Ranking side-chain swaps in a minibinder against MoaE

The target was the molybdopterin guanine dinucleotide biosynthesis protein MoaE from Euryarchaeota.

Target sequence: MIKIQKENFSIDEELKKIKNDKCGASVIFLGTVKSEMNGKKVMKLELDAYVEMAEKKLHEIEIDAKKKYSIVESSIIHRYGELCVGDSIVLIIVKSIDRTKSFEAAKYILERLKEEAPLFKKEYMEDKVFWHGGI

Starting binder sequence: MSKEDEEALRARIKAEQEAFRKRLVKNVFKMVDFTLEYFKGYEKFLLEKQKNLKKMMKRAKPGDLDADSIEKEEKLLKELLEATREEIKKKEAQ

Modelled complex:
Amino acid sequence: MIKIQKENFSIDEELKKIKNDKCGASVIFLGTVKSEMNGKKVMKLELDAYVEMAEKKLHEIEIDAKKKYSIVESSIIHRYGELCVGDSIVLIIVKSIDRTKSFEAAKYILERLKEEAPLFKKEYMEDKVFWHGGI
Amino acid sequence: MSKEDEEALRARIKAEQEAFRKRLVKNVFKMVDFTLEYFKGYEKFLLEKQKNLKKMMKRAKPGDLDADSIEKEEKLLKELLEATREEIKKKEAQ
């Protein structure tokens, strides 16, 4: 399941949505807003997304990861809009019978998301606004 | 932080932003079956981002915005827009 949304999410609720009793391994990645970046204090982030294209890209990434790593169930939620320090940004859940492949798949999804998703990050630092050029 | 440390940090950030920009421009359309409607929607999205960037630049006080990162964002948006318009032309010719 793929979702690009402004709203926060619940890890417990998302795990329940993709419950599969044949899977003994679940890997959960949670990205959050860091308090510092490159030695400077972060005040907040503004994330912009072309939602339709971002969802289609993540769907293709999910399909490819499922094939490559034999994943049974997955969920990818990425937030956009204004986020404060400590807020959740992205959730990746991968479920399979093989714990090693589950870790590899979670890493693979995260790396491709960062390289290919049309998500744009603007950071409000303590002294200035900085355009990151991606996520 | 010393001047030398700040200059090194700034250079690293600039290199990371450039590398990221190149990967994003190269990969944004990879492995996705894009329709004309998707490309036109993305064009509109990118144009709105350019407009908003210009608006912030007009409203900002000197030093409130990081000039190097603005230049990189402008370049990124321009390159993505050019690539998107190329795809629109290809789809319209079909």

All structures and binding outcomes here were predicted by computation, and none was measured.

G41Y/E73Q likely made the binder far looser, by prediction, than the starting design, which served as the first reference. Binder G41 in helix 2 had only grazed target Y50, while E73 in helix 3 had rested against target W131. The variant could not be placed reliably on the target. A tyrosine may have been too bulky at 41, but that effect could not be separated from the loss of charge at 73.

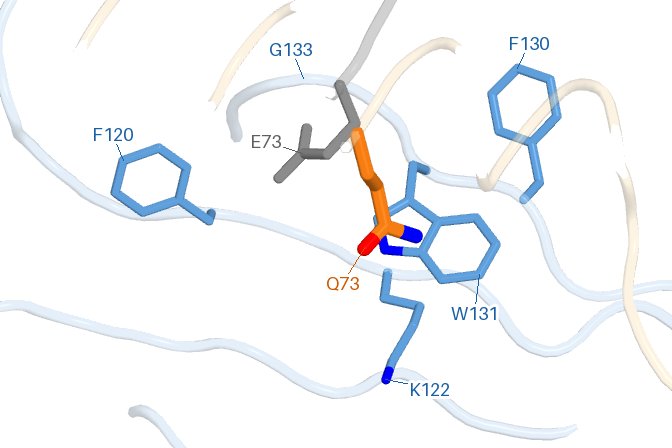
E73Q laid onto the reference pose, with the old side chain gray, the new one orange, and target residues including F120, K122 and W131 blue. These views use one predicted model apiece and draw its polar contacts as dashes; a bond that most other predictions lack is treated as absent in the text.

With F34W/G41L in place, the binder was predicted to underperform the reference by a wide margin. Binder F34, in the loop before helix 2, had sat against target M53 and K57, and no dependable model emerged to show the new contacts. Both variants that enlarged G41 fared very poorly, suggesting little room beside target Y50, though each carried a second swap.

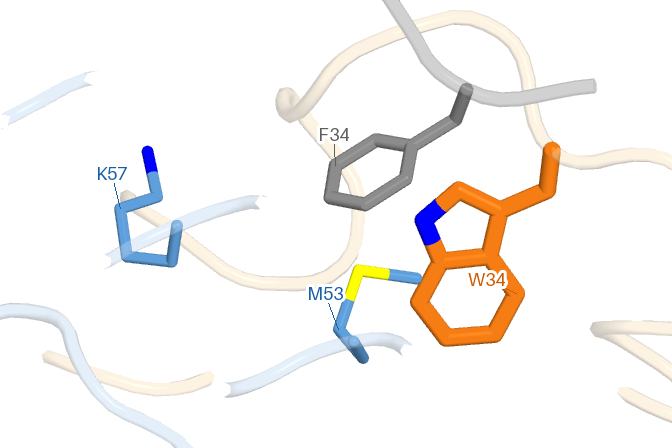
F34W beside target M53 and K57.

The D33S/D66P variant, set against the reference, was a weaker predicted binder, and its placement was uncertain. Both swaps fell in binder loops. D33 had made a backbone hydrogen bond to target K56, while D66 had formed a salt bridge with target K128 and paired backbones with V129. Proline has no amide hydrogen and restricts the chain, so it may have disrupted that pairing.

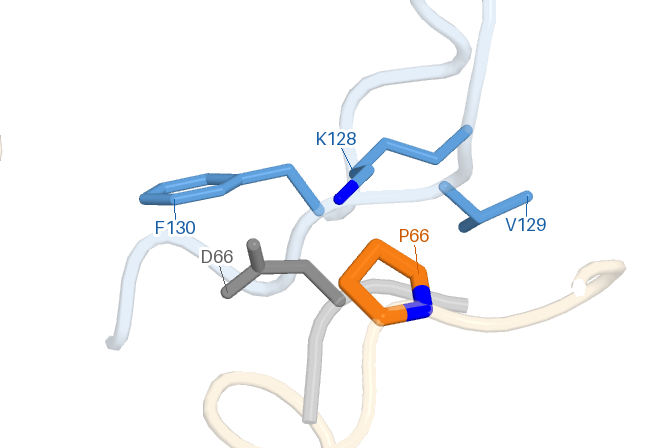
D66P laid onto the reference pose, with target K128, V129 and F130.

The L53V/L76K variant probably bound worse than the reference, according to the calculation. Binder L53 in helix 2 had leaned on target W131, and L76 in helix 3 on target F120 and G133. No trustworthy complex was obtained. Valine has a shorter reach and lysine brings charge to a nonpolar patch, so either could have spoiled the fit around those rings.

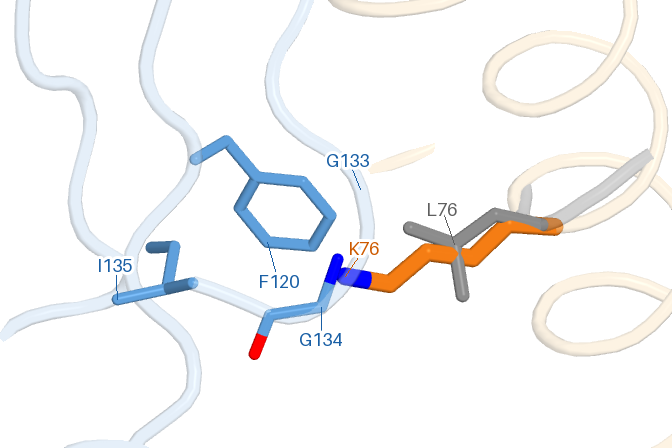
L76K near target F120, G133, G134 and I135.

With F45Y, computed binding came out weaker than for the reference. Binder F45 in helix 2 had nestled among target D48, A49, Y50 and F120. The tyrosine's position was unresolved, but the only addition was a hydroxyl, which plausibly lacked either space or a hydrogen-bond partner there.

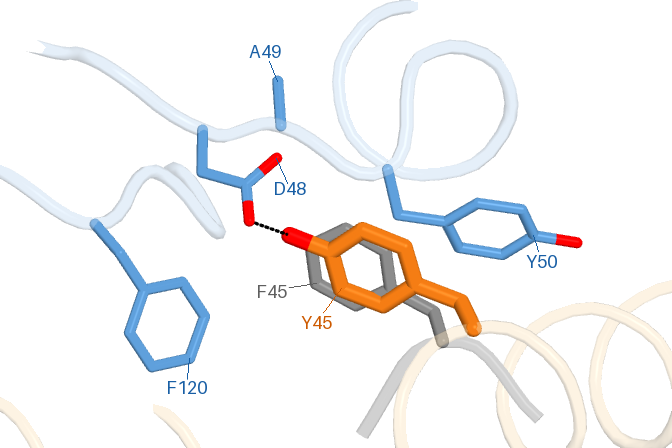
F45Y among target D48, A49, Y50 and F120.

D33S had a close counterpart in D33T/S69T, which was expected to make the binder looser than the reference. Alongside the loop bond from D33 to target K56, binder S69 in helix 3 had lain against target F130 and W131 and hydrogen-bonded to the W131 backbone. Threonine keeps the hydroxyl, but its branching might have crowded this spot. With no reliable geometry, losing the aspartate at 33 remained just as plausible a cause.

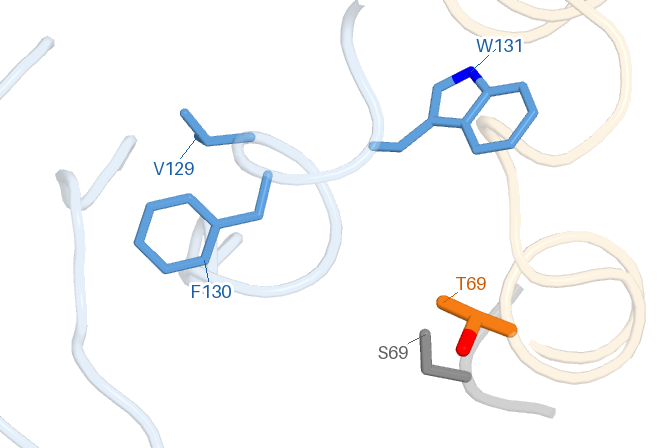
S69T beside target V129, F130 and W131.

With M31G in place, the binder far outperformed the reference in the prediction, and this variant became the new reference. Loop position 31 only brushed target E60 before and after, so the contact changes lay elsewhere. Binder F20 moved from target G133 and G134 to E115, V28 met target P118, and L77 met target F120, while Y38 lost its backbone bond to target Y50. Glycine's backbone freedom may have let the loop seat the helices better.

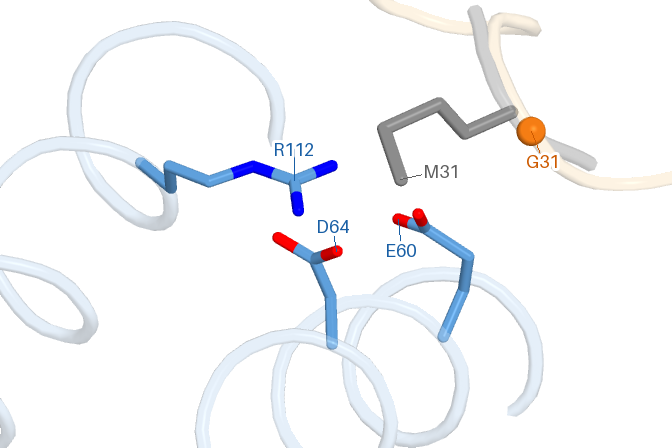
M31G with target E60, D64 and R112.

The I70M variant, compared with the new reference, was modelled as a much weaker binder. Binder I70 in helix 3 had pressed against target W131, whereas methionine found no lasting contact. Binder F20 also shifted from target K114 and E115 to W131, and R23 lost its salt bridge to target E115. The compact, branched isoleucine apparently fitted the tryptophan in a way that a flexible chain could not.

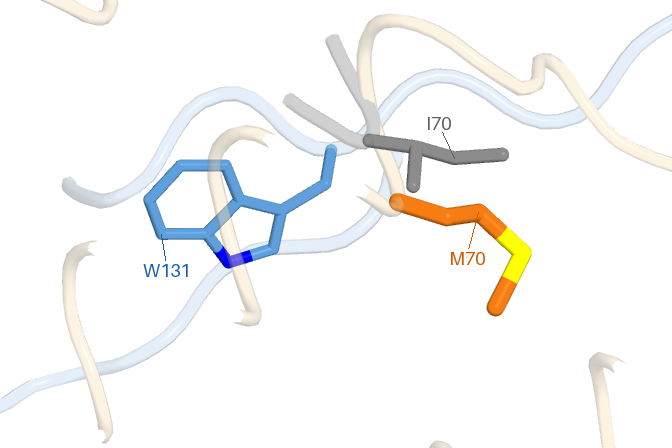
I70M next to target W131.

The G31R/D66L variant was predicted to bind far worse than the reference. Binder R31 gained a salt bridge to target E116 but also lay against the like-charged target R112. Binder L66 touched target V129, yet gave up the aspartate's backbone bond to it and the contacts with K128 and F130. Repulsion, reduced loop freedom or the lost pairing could each have contributed.

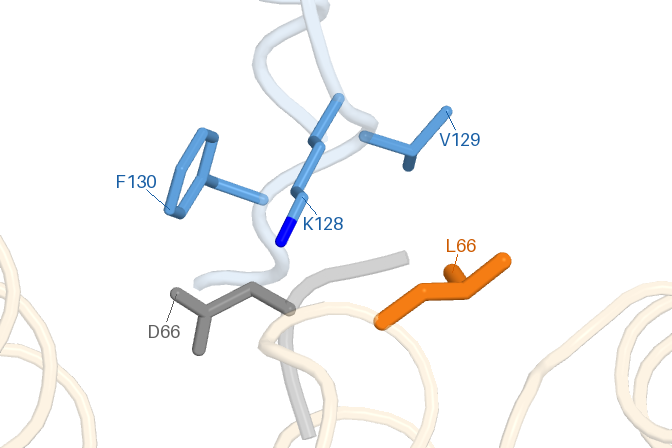
D66L beside target K128, V129 and F130.

With Y38D/K72F, predicted binding came out stronger than for the reference, and both swaps were carried forward. In helix 2, binder Y38 had lain against target E52 and K56, and the aspartate formed a salt bridge with that lysine. In helix 3, binder K72 had only skimmed target F130, W131 and H132, while phenylalanine settled onto H132 and G133. Charge pairing and added ring contact both made chemical sense, but neither swap was tested alone.

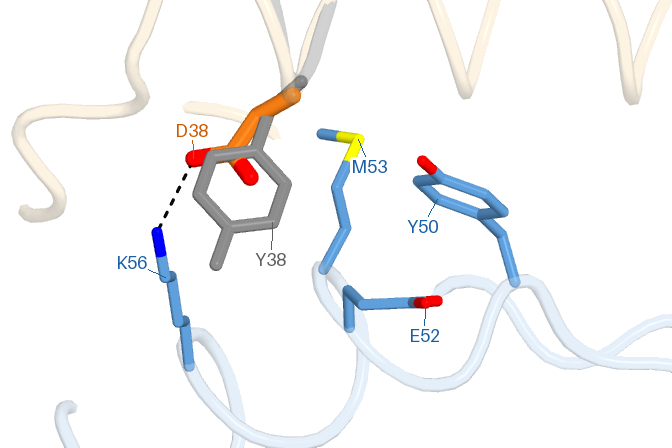
Y38D with target Y50, E52, M53 and K56.

K49L left the binder neither tighter nor looser than the reference in the calculation, and was not kept. Binder K49 in helix 2 had formed a salt bridge with target D48 and touched F120. Leucine contacted both without the charge, suggesting that the bridge was dispensable or that nonpolar contact made up for it.

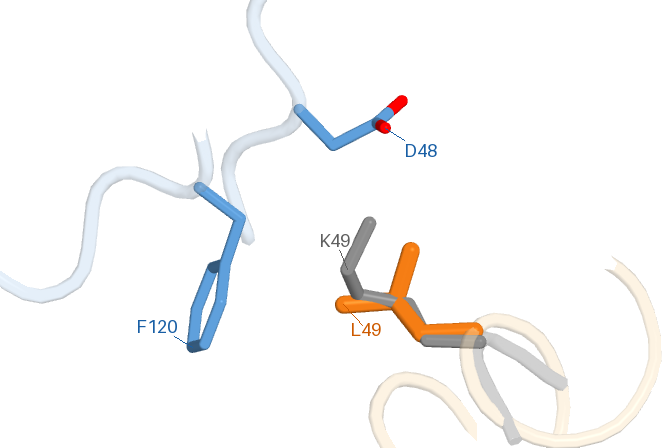
K49L beside target D48 and F120.

With V32E/K49H in place, the binder fell far short of the reference in predicted binding. Binder loop residue V32 had fitted against target K56, K57 and E60, but glutamate held no stable contact. Binder H49 still touched target F120 and replaced the salt bridge to D48 with a hydrogen bond. Since position 49 had tolerated leucine, V32E seemed the likelier cause, perhaps through repulsion from target E60, although histidine could not be cleared.

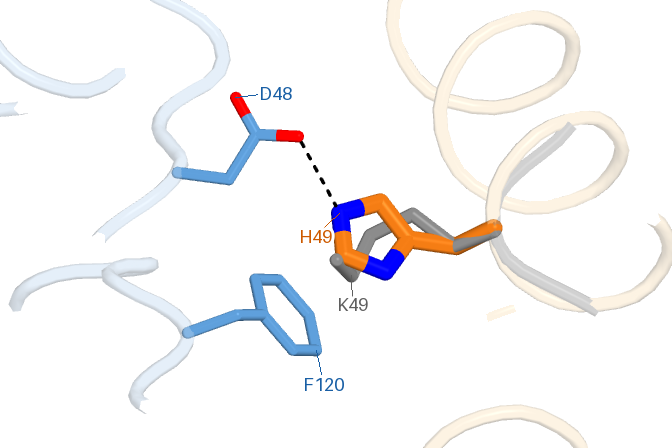
K49H beside target D48 and F120.

The T35K variant, set against the reference, was computed to be an equivalent binder and was not retained. Binder T35 in the loop had made only glancing contact with target K56, and lysine made none that persisted. Binder V32 lost its contact with target K57 at no evident cost. Position 35 appeared to contribute little.

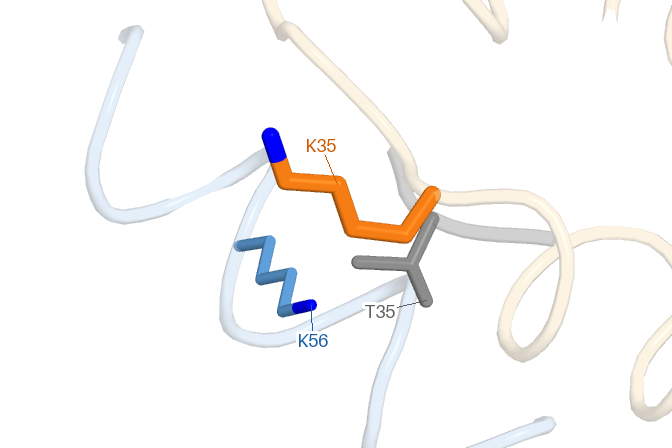
T35K near target K56.

The L24H variant probably bound better, going by the prediction, and became the reference. Binder L24 in helix 1 had rested on target E116. Histidine kept that contact and added a hydrogen bond to the target E115 backbone. Binder F20 and N27 also engaged E115, and V28 gained a backbone bond to target K57, although K30 lost its salt bridge to target E116. A ring able to donate a hydrogen bond seemed to suit this polar patch better than leucine.

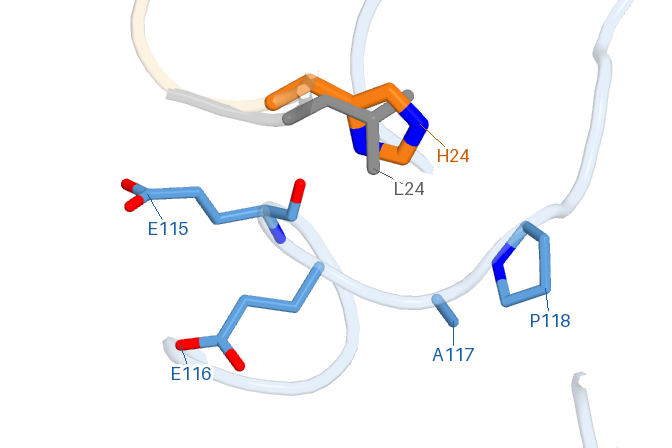
L24H with target E115, E116, A117 and P118.

With L77Y, modelled binding came out about equal to the reference, so leucine stayed. Either side chain at this helix 3 position lay against target F120. The larger ring found no additional partner, and binder Q17 lost its contacts with target F130 and the G133 backbone.

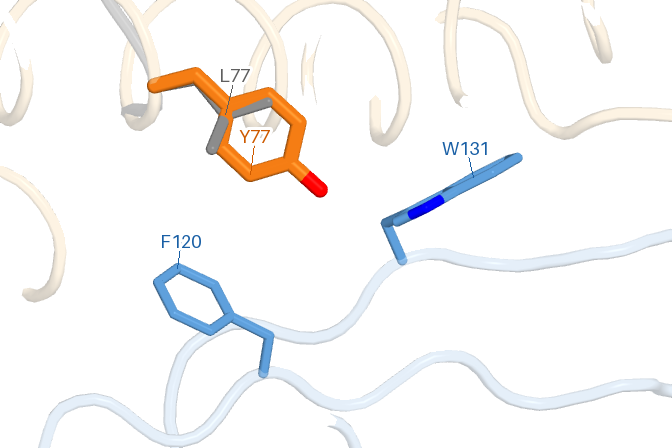
L77Y near target F120 and W131.

M56L/D64N likely made no real difference to predicted binding relative to the reference, and was not adopted. Binder M56 in helix 2 had touched target K122 and W131, and leucine kept only W131. Binder loop residue 64 paired with target V129 through its backbone as either aspartate or asparagine, which may explain why its charge mattered little.

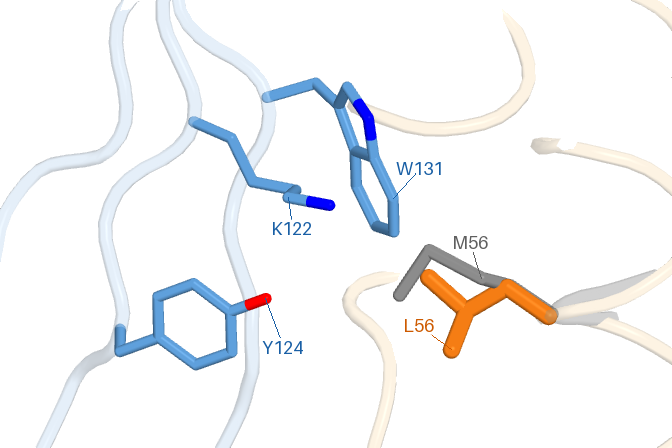
M56L with target K122, Y124 and W131.

The best design overall carried M31G, Y38D/K72F and L24H, and was predicted to bind far better than the start.

Final binder sequence: MSKEDEEALRARIKAEQEAFRKRHVKNVFKGVDFTLEDFKGYEKFLLEKQKNLKKMMKRAKPGDLDADSIEFEEKLLKELLEATREEIKKKEAQ

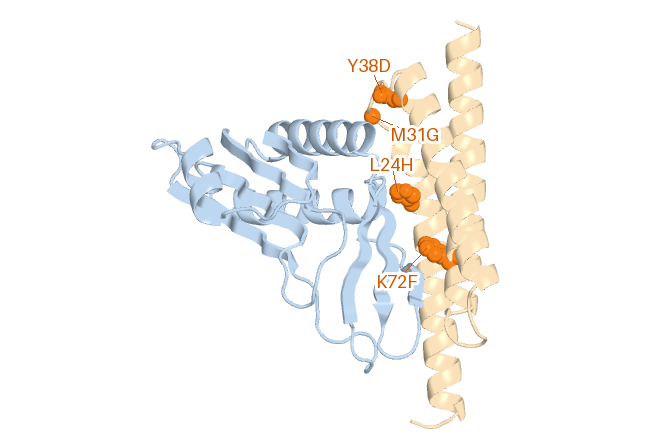
The whole final complex, with the target pale blue, the binder pale orange, and side chains that differ from the start as orange spheres.

The predictions favored close, mostly nonpolar packing around the target's aromatic residues. Binder L53, M56, L65 and I70 gathered around target W131, while Y42, F45, L76, L77 and L80 surrounded target F120. Single swaps supported isoleucine over methionine at 70 and phenylalanine over tyrosine at 45. Binder positions 64 and 66 supplied backbone pairing with target V129, and the small S69 bonded to the target W131 backbone.

Around that core, the predictions favored a hydrogen-bonding histidine at binder position 24 facing target E115, a flexible glycine at 31, and the combination of an acid at 38 near target K56 with an aromatic ring at 72 near target H132. Binder positions 35, 49, 56, 64 and 77 each tolerated a swap without gain. The disfavored changes included bulk at 41, charge in place of V32 or L76, and replacement of D33 or D66, though all of these were seen only in paired swaps.